A nanobody against a Dyadobacter frigoris SCP2 domain

The target was the SCP2 sterol-binding domain-containing protein of Dyadobacter frigoris.

Target sequence: MSLQILTDRVTTMLGTDSGLDSTVKFKTDEGSVFINAKVVPNTVTNDDLDADCTLEISAKNALKLMDGDLNAMMALMSGKLKIDGDMGVAMKIAETFGGK

Starting nanobody, numbered sequentially along the chain: QVQLQESGGGLVQAGDSLRLSCTTSGSTSSIFRTGWFRQAPGEEREFGASIAWDGSTNYADSVKGRFTISRDNAKNTVYLQMNSLKAEDTAVYYCAALVYGRTPRGGLKRYWGQGTQVTVSS

Folding the sequences together gives this model.
């Protein structure tokens, strides 16, 4: 399922201490991927909890973004991706998942 | 609030160059990313190029090598330099901006310009 693939990729890219110092949720059509980076080791679960930053995106489109098959500005401008909450956290997510 | 005004469109011949301008006004210090999209008749609007607050750029494959996005912060203007134009580049070109909300938890706001027509004749 796309949710489990997304969860596994997020877990791998996050590592044990991402430096995010926040909570982040991918809220998808298949469920949630909830990151707690306020603790070390950082945790990833599928719980639908309130987060400092929420990325609303389908599981399929989230994978396309991570693969480079969907442009982030196109996704934001078309409504395929919505970002709610702390924009400072959103900037940190881009650094964490943006190919380093 | 952010307002976007495109200019520089027109009729050109294939092989020509054209530079589009997008002038922003209002709360311009909060702009995260500005970009150019285009829409041919009967087609969906497609991404062309974007430039972020830190100067990083991104291009659609269809325009890489021919189009260059740049900015002049003193003039609050983003440019799209279009070289080696083809008939298939004929479209309405829209400037778009993603802007931080006024509060730390305000998310991103989306703004579109009115569009400028580019017509490339063979």

Every structure and binding effect described here was predicted by computation, not measured.

The first trial combined p.Trp53Phe in CDR2 with p.Arg105Ser in CDR3 and was predicted to impair binding. Binder Trp53 had rested against target Met91, while Arg105 had formed a salt bridge with target Asp52 and a hydrogen bond to the Ala51 backbone. The double mutant could not be placed reliably, and neither mutation could be blamed individually. Both were dropped.

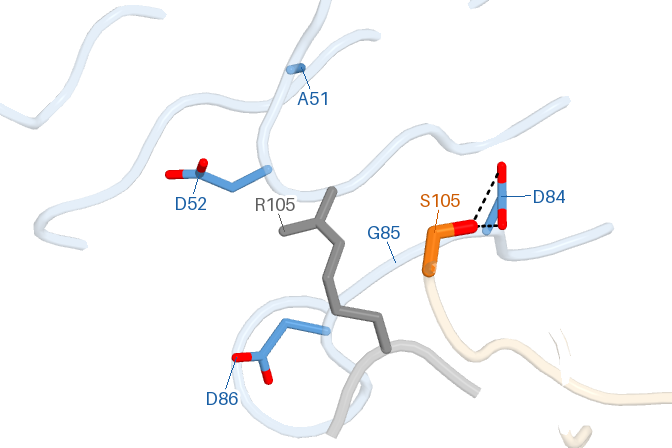
The p.Arg105Ser site with target Ala51, Asp52, Asp84, Gly85 and Asp86, showing the old side chain in gray, the new one in orange and target residues in blue. Each close-up shows one of several predicted models, with close polar atoms joined by dashes; some don't hold up in repeat predictions, and the text doesn't count them.

The CDR3 mutation p.Leu98Val was expected to enhance affinity greatly. Valine touched the same helical target residues as leucine: Met73, Leu76 and Met77. Elsewhere, binder Phe32 reached target Leu76, Ser50 reached Met73, and Arg33 gained a hydrogen bond to the Gly99 backbone, although Arg105 lost its bond to Ala51. The shorter hydrophobic side chain may have let its neighbours settle closer. This became the best design so far.

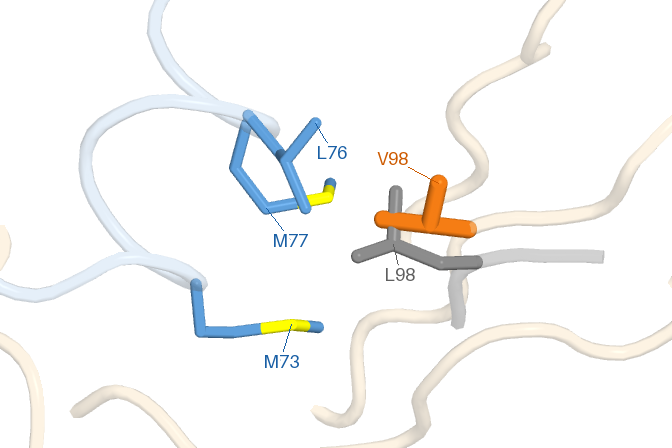
The p.Leu98Val site with target Met73, Leu76 and Met77.

With p.Arg33Lys and p.Gly35Ile together in CDR1, the modelled interaction became much weaker. Binder Arg33 had lain against target Met73, Leu76 and Lys100 while bonding to Gly99, and Gly35 had only grazed Met73. Lysine preserves charge but has fewer hydrogen-bond donors, and isoleucine needs room that glycine does not. Either might have mattered, but no dependable structure emerged, and the pair was rejected.

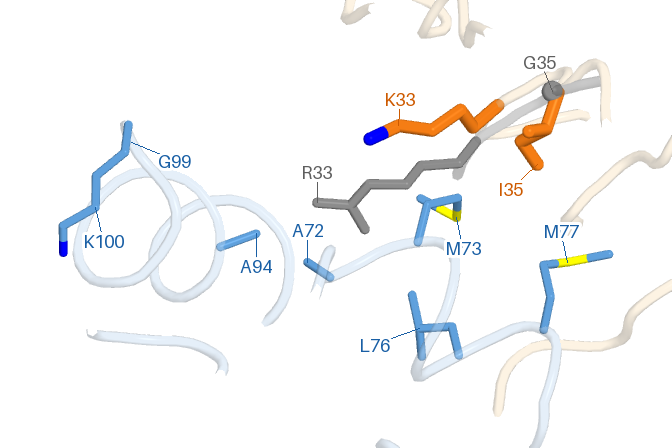
The p.Arg33Lys and p.Gly35Ile sites with target residues including Met73, Leu76, Gly99 and Lys100.

In CDR2, p.Ser50Tyr was predicted to be strongly deleterious. Tyrosine still touched target Met73, but the nanobody shifted. Despite new contacts through CDR3, binder Arg33 lost its bond to target Gly99, Phe32 left Leu76, and Phe47 left Asn71. The ring was probably too large for the space serine had occupied, and serine stayed.

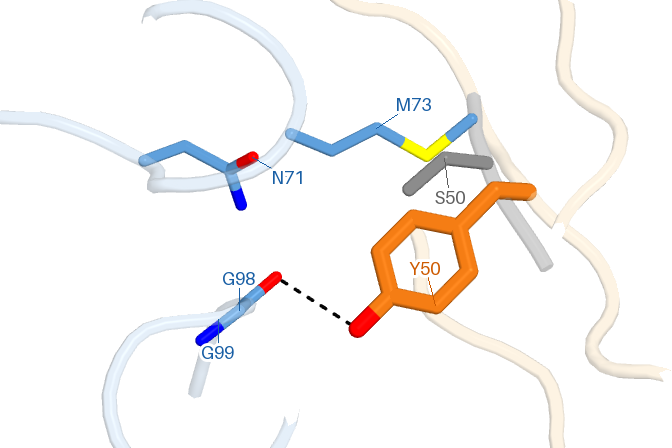
The p.Ser50Tyr site with target Asn71, Met73, Gly98 and Gly99.

Tried alone, p.Arg105Ser was predicted to be neutral. In the best design so far, binder Arg105 no longer held its original salt bridge and merely brushed target Asp84, as serine also did. There was apparently little to lose here. A few contacts appeared in CDR1 and CDR2 without a clear benefit, and the mutation was not kept.

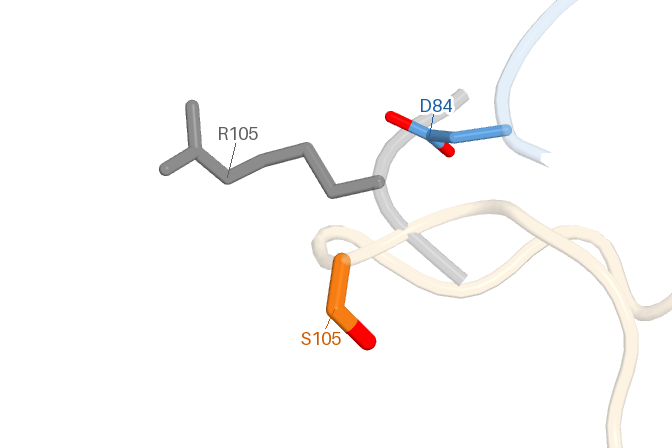
The p.Arg105Ser site with target Asp84.

The next trial, p.Tyr100Leu in CDR3, was predicted to improve binding. The binder's tyrosine had lain along target Gly85, Asp86 and Met87, with a hydrogen bond to the Gly85 backbone. Leucine gave up that bond, kept Met87 and reached Ile83 on a strand, while binder Phe32 gained target Ala90 and Phe47 regained Met74. A compact aliphatic group seemed to suit these hydrophobic neighbours better than a polar-tipped ring. Leucine was carried forward.

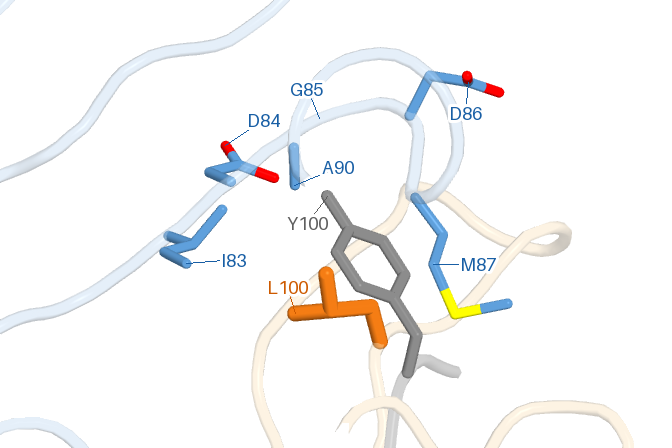
The p.Tyr100Leu site with target Ile83, Asp84, Gly85, Asp86, Met87 and Ala90.

The CDR1 mutation p.Arg33Asn was expected to reduce affinity sharply. Asparagine retained target Met73 but lost Leu76, Lys100 and the hydrogen bond to Gly99. The adjacent binder Phe32 also parted from target Met87 and Ala90. Although asparagine can donate hydrogen bonds, it was probably too short to span this site, so arginine remained.

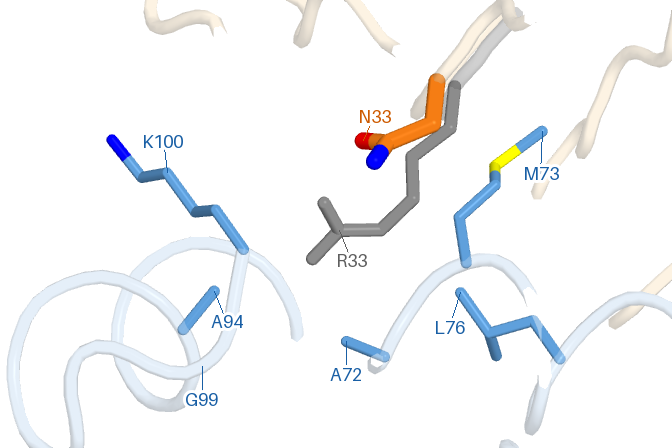
The p.Arg33Asn site with target residues including Met73, Leu76, Gly99 and Lys100.

When p.Ser30Arg in CDR1 was paired with p.Leu108Ser in CDR3, the modelled interaction grew stronger. Binder Ser30 had scarcely reached target Met87, whereas arginine bonded to the Gly85 backbone. Binder Leu108 had simply leaned against target Ile83; serine kept that contact and added hydrogen bonds to its backbone, including a main-chain pairing of the kind that exposed strand edges accept. Binder Trp53 now met target Met87 and Gly88. The credit could not be divided, and both mutations entered the best design so far.

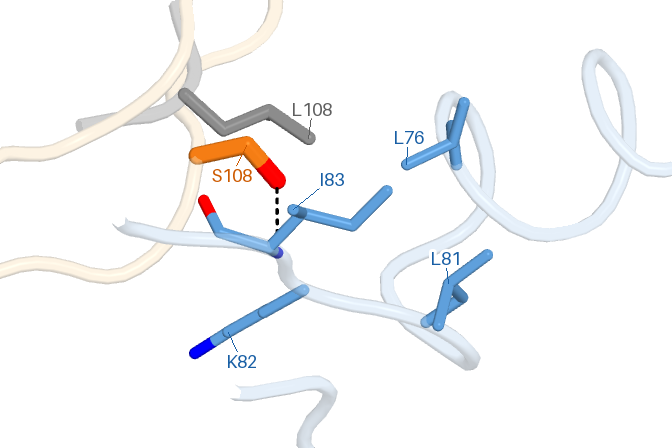
The p.Leu108Ser site with target Leu76, Leu81, Lys82 and Ile83.

The CDR3 mutation p.Thr103Arg left predicted binding essentially unchanged. Threonine had sat at the fringe of target Ala51, Asp52, Asp84 and Gly85. Arginine made a hydrogen bond to the Ala51 backbone but no salt bridge with the aspartates. Such a peripheral bond may scarcely repay the cost of displacing water, and the mutation was left out.

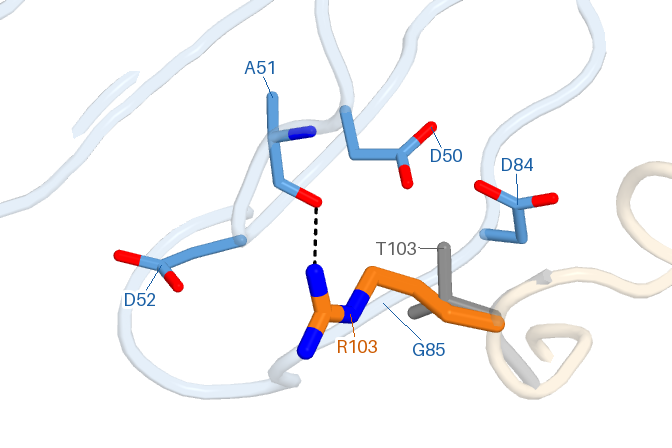
The p.Thr103Arg site with target Asp50, Ala51, Asp52, Asp84 and Gly85.

Together, p.Thr34Ala in CDR1 and p.Trp53Phe in CDR2 were predicted to be neutral. Binder residue 34 hardly touched target Met73 in either form. Phenylalanine kept target Met87 and exchanged Gly88 for Met91, while binder Arg30 and Gly101 lost their hydrogen bonds to the target backbone. The contacts did not reveal why those losses were tolerated. Neither mutation was adopted.

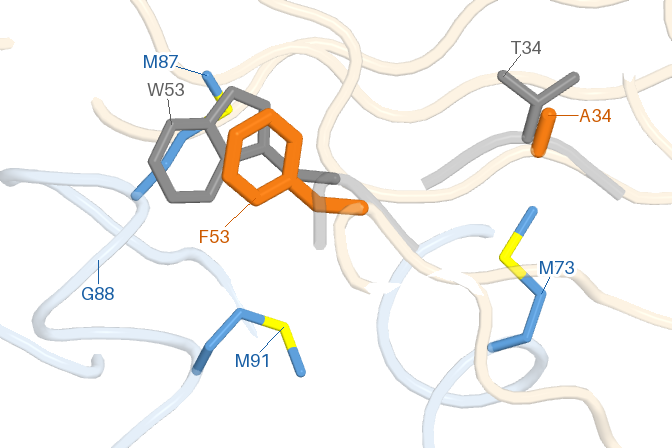
The p.Trp53Phe and p.Thr34Ala sites with target Met73, Met87, Gly88 and Met91.

For p.Ser56Gln in CDR2, no real change in affinity was expected. Serine had been marginally close to target Met91 and Lys100, and glutamine only skimmed Met91. Binder Arg33 gained a bond to the target's Lys100 backbone, to no evident advantage. Position 56 seemed too peripheral for this polar exchange to matter, and serine was retained.

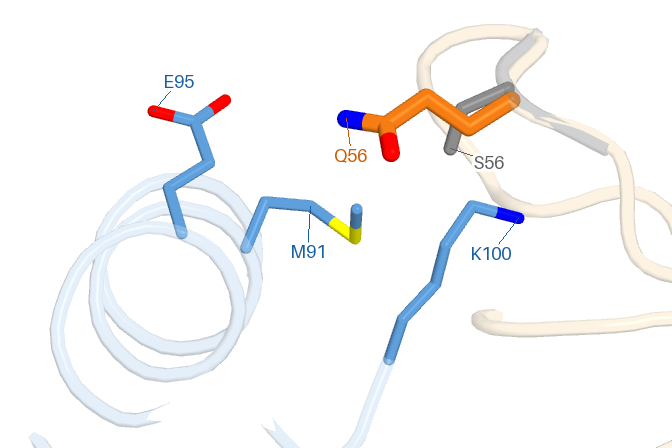
The p.Ser56Gln site with target Met91, Glu95 and Lys100.

On its own, p.Trp53Phe was predicted to impair binding severely. The smaller ring again kept target Met87 and traded Gly88 for Met91. Tryptophan's broad face may cover the helix better near Gly88, which has no side chain. Yet the same exchange had been tolerated alongside p.Thr34Ala, so its cost appeared to depend on context in a way the contacts did not explain. Tryptophan stayed.

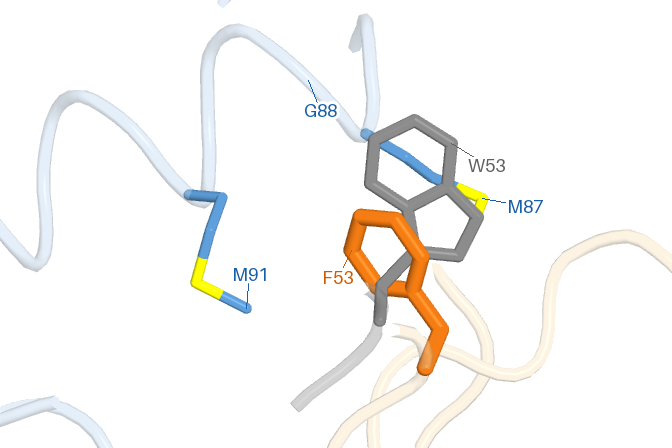
The p.Trp53Phe site with target Met87, Gly88 and Met91.

With p.Arg33Ile, the modelled interaction became weaker. Isoleucine preserved the hydrophobic contact with target Met73 but neither reached Lys100 nor bonded to Gly99. Binder Trp53 also lost target Gly88. As with asparagine, touching Met73 was apparently insufficient without arginine's length and hydrogen-bonding tip. The mutation was discarded.

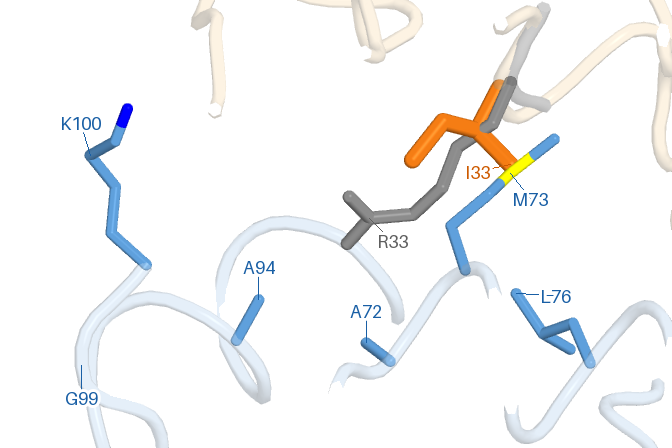
The p.Arg33Ile site with target residues including Met73, Leu76, Gly99 and Lys100.

Combining p.Arg33Glu with p.Ser108Ile was expected to reduce affinity substantially. Glutamate kept only target Met73, and its carboxylate could not replace arginine as a donor to Gly99. Isoleucine touched target Leu76 and Ile83 but lost the hydrogen bonds that serine had made to the Ile83 backbone. Since both sites gave up polar contacts, the damage could not be assigned to one, and both mutations were set aside.

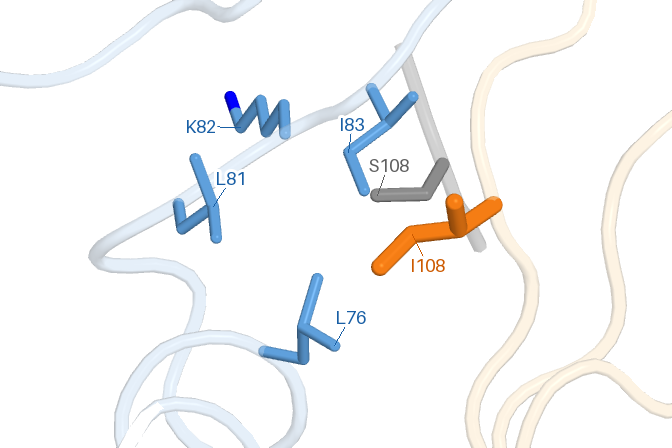
The p.Ser108Ile site with target Leu76, Leu81, Lys82 and Ile83.

A further trial of p.Arg105Ser, now in a binder containing Arg30, Leu100 and Ser108, was predicted to be neutral. Arginine had made only glancing contact with target Asp84, whereas serine hydrogen-bonded to it through both side chain and backbone. These bonds may simply have replaced bonds to water. The best design so far was unchanged.

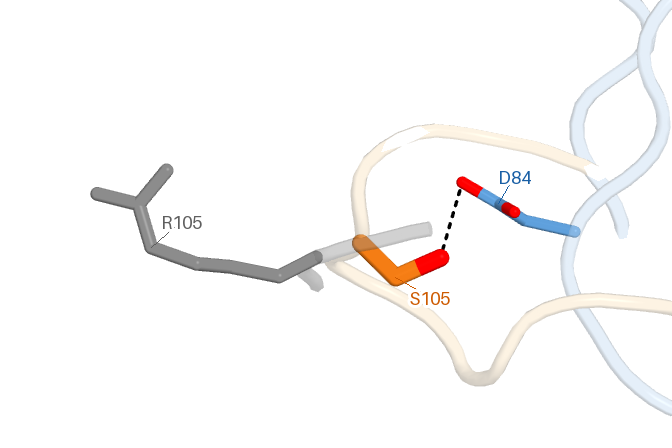
The p.Arg105Ser site with target Asp84.

In CDR3, p.Leu100Arg was predicted to be highly deleterious. Arginine kept target Met87 but lost Ile83. The neighbouring binder Gly101 lost its backbone bond to target Ile83, and Arg30 lost its bond to Gly85. A long, charged side chain probably fitted poorly into the hydrophobic space filled by leucine, which was retained.

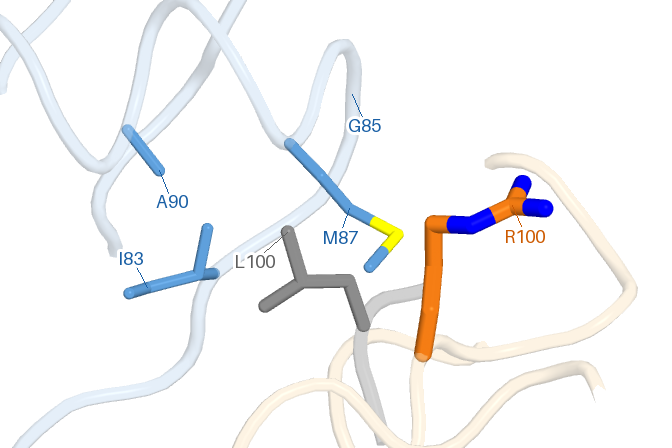
The p.Leu100Arg site with target Ile83, Gly85, Met87 and Ala90.

The reversion p.Leu100Tyr was predicted to impair binding markedly. Tyrosine touched target Ile83 and Met87 just as leucine had, but binder Arg30 lost target Gly85, Ala52 lost Met91, and Trp53 lost Met87. The larger ring may have held the other loops away from the target, consistent with the earlier preference for leucine. The reversion was rejected.

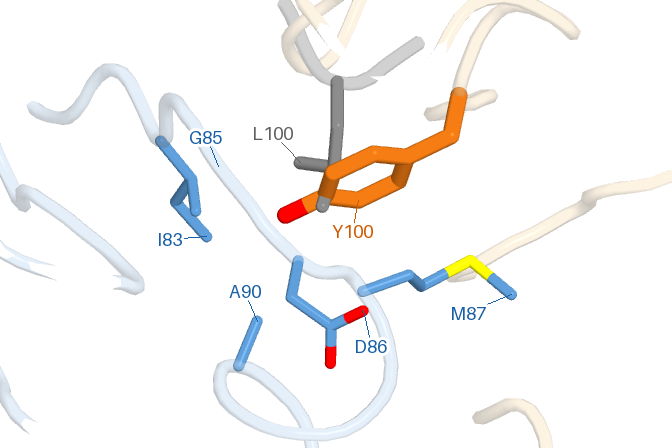
The p.Leu100Tyr site with target Ile83, Gly85, Asp86, Met87 and Ala90.

After p.Gly101Lys in CDR3, the modelled interaction was about as strong as before. Glycine had formed main-chain hydrogen bonds with target Ile83 and Gly85, whereas lysine only grazed Asp84 and Gly85. Binder Arg30 also lost its bond to target Gly85. These bonds thus appeared dispensable, although the contacts did not show what compensated for them. Lysine was not carried forward.

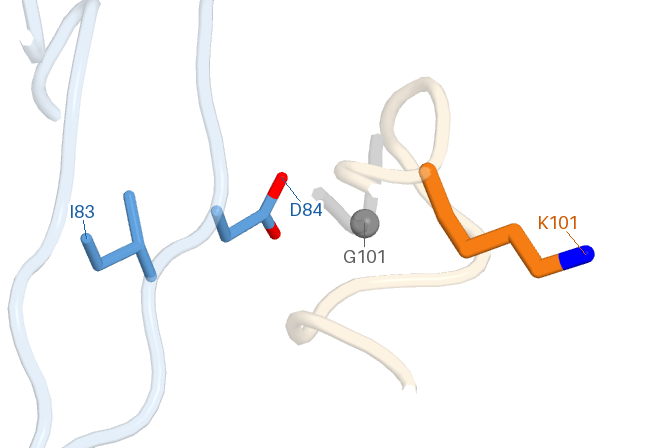
The p.Gly101Lys site with target Ile83 and Asp84.

The pairing of p.Trp53Phe with p.Thr103Arg was expected to reduce affinity greatly. Binder Arg103 formed a salt bridge with target Asp86, but the nanobody moved. Phe53 had no consistent partner, and binder Phe32 left target Met87 and Ala90. The separate trials of these mutations pointed to the loss of tryptophan as the likelier cause, which the salt bridge did not offset. Neither was kept.

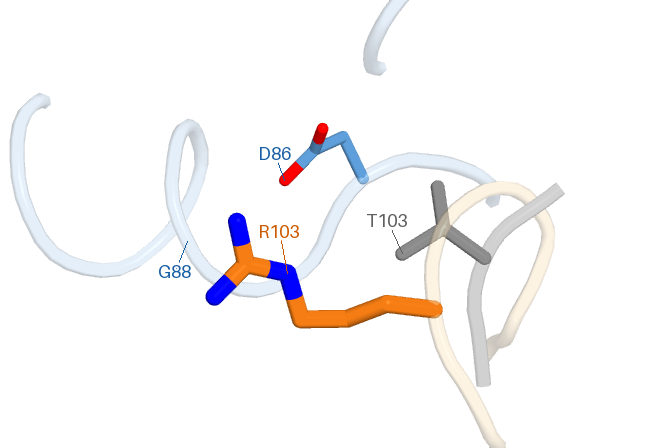
The p.Thr103Arg site with target Asp86 and Gly88, with the previous binder laid onto the new pose.

The best design overall carried p.Ser30Arg, p.Leu98Val, p.Tyr100Leu and p.Leu108Ser. It was predicted to bind far better than the starting nanobody, and its interface was modelled with confidence.

Final sequence: QVQLQESGGGLVQAGDSLRLSCTTSGSTSRIFRTGWFRQAPGEEREFGASIAWDGSTNYADSVKGRFTISRDNAKNTVYLQMNSLKAEDTAVYYCAAVVLGRTPRGGSKRYWGQGTQVTVSS

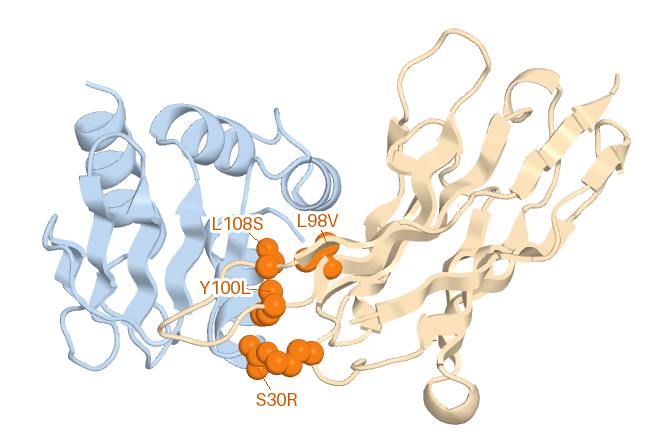
The whole final complex, with the target in pale blue, the binder in pale orange and side chains that differ from the start as orange spheres.

For this target, the predictions favored well-fitted hydrophobic cover of a methionine-rich surface. Target Met73, Leu76 and Met77 preferred valine to leucine at binder position 98, and target Ile83 and Met87 preferred leucine to tyrosine or arginine at position 100. Tryptophan at binder position 53 was the safer partner for target Met87 and Gly88. Binder Phe32 covered target Met87, Ala90 and Met91, while framework Phe37, Phe47 and Trp112 lay over Met73, Met74 and Met77, although these aromatics were never varied.

Among polar residues, the predictions most clearly favored binder Arg33, long enough to cross target Met73 and bond to the Gly99 backbone. Binder Ser108, beside the target's Ile83 backbone, and Arg30, reaching Gly85, were favored as a pair. The changes predicted to be worth avoiding were a bulky ring at binder position 50, a ring or positive charge at 100, a shorter side chain at 33 and, in most settings, a smaller ring at 53. Single substitutions at binder positions 56, 101, 103 and 105 made little predicted difference, even when they added hydrogen bonds.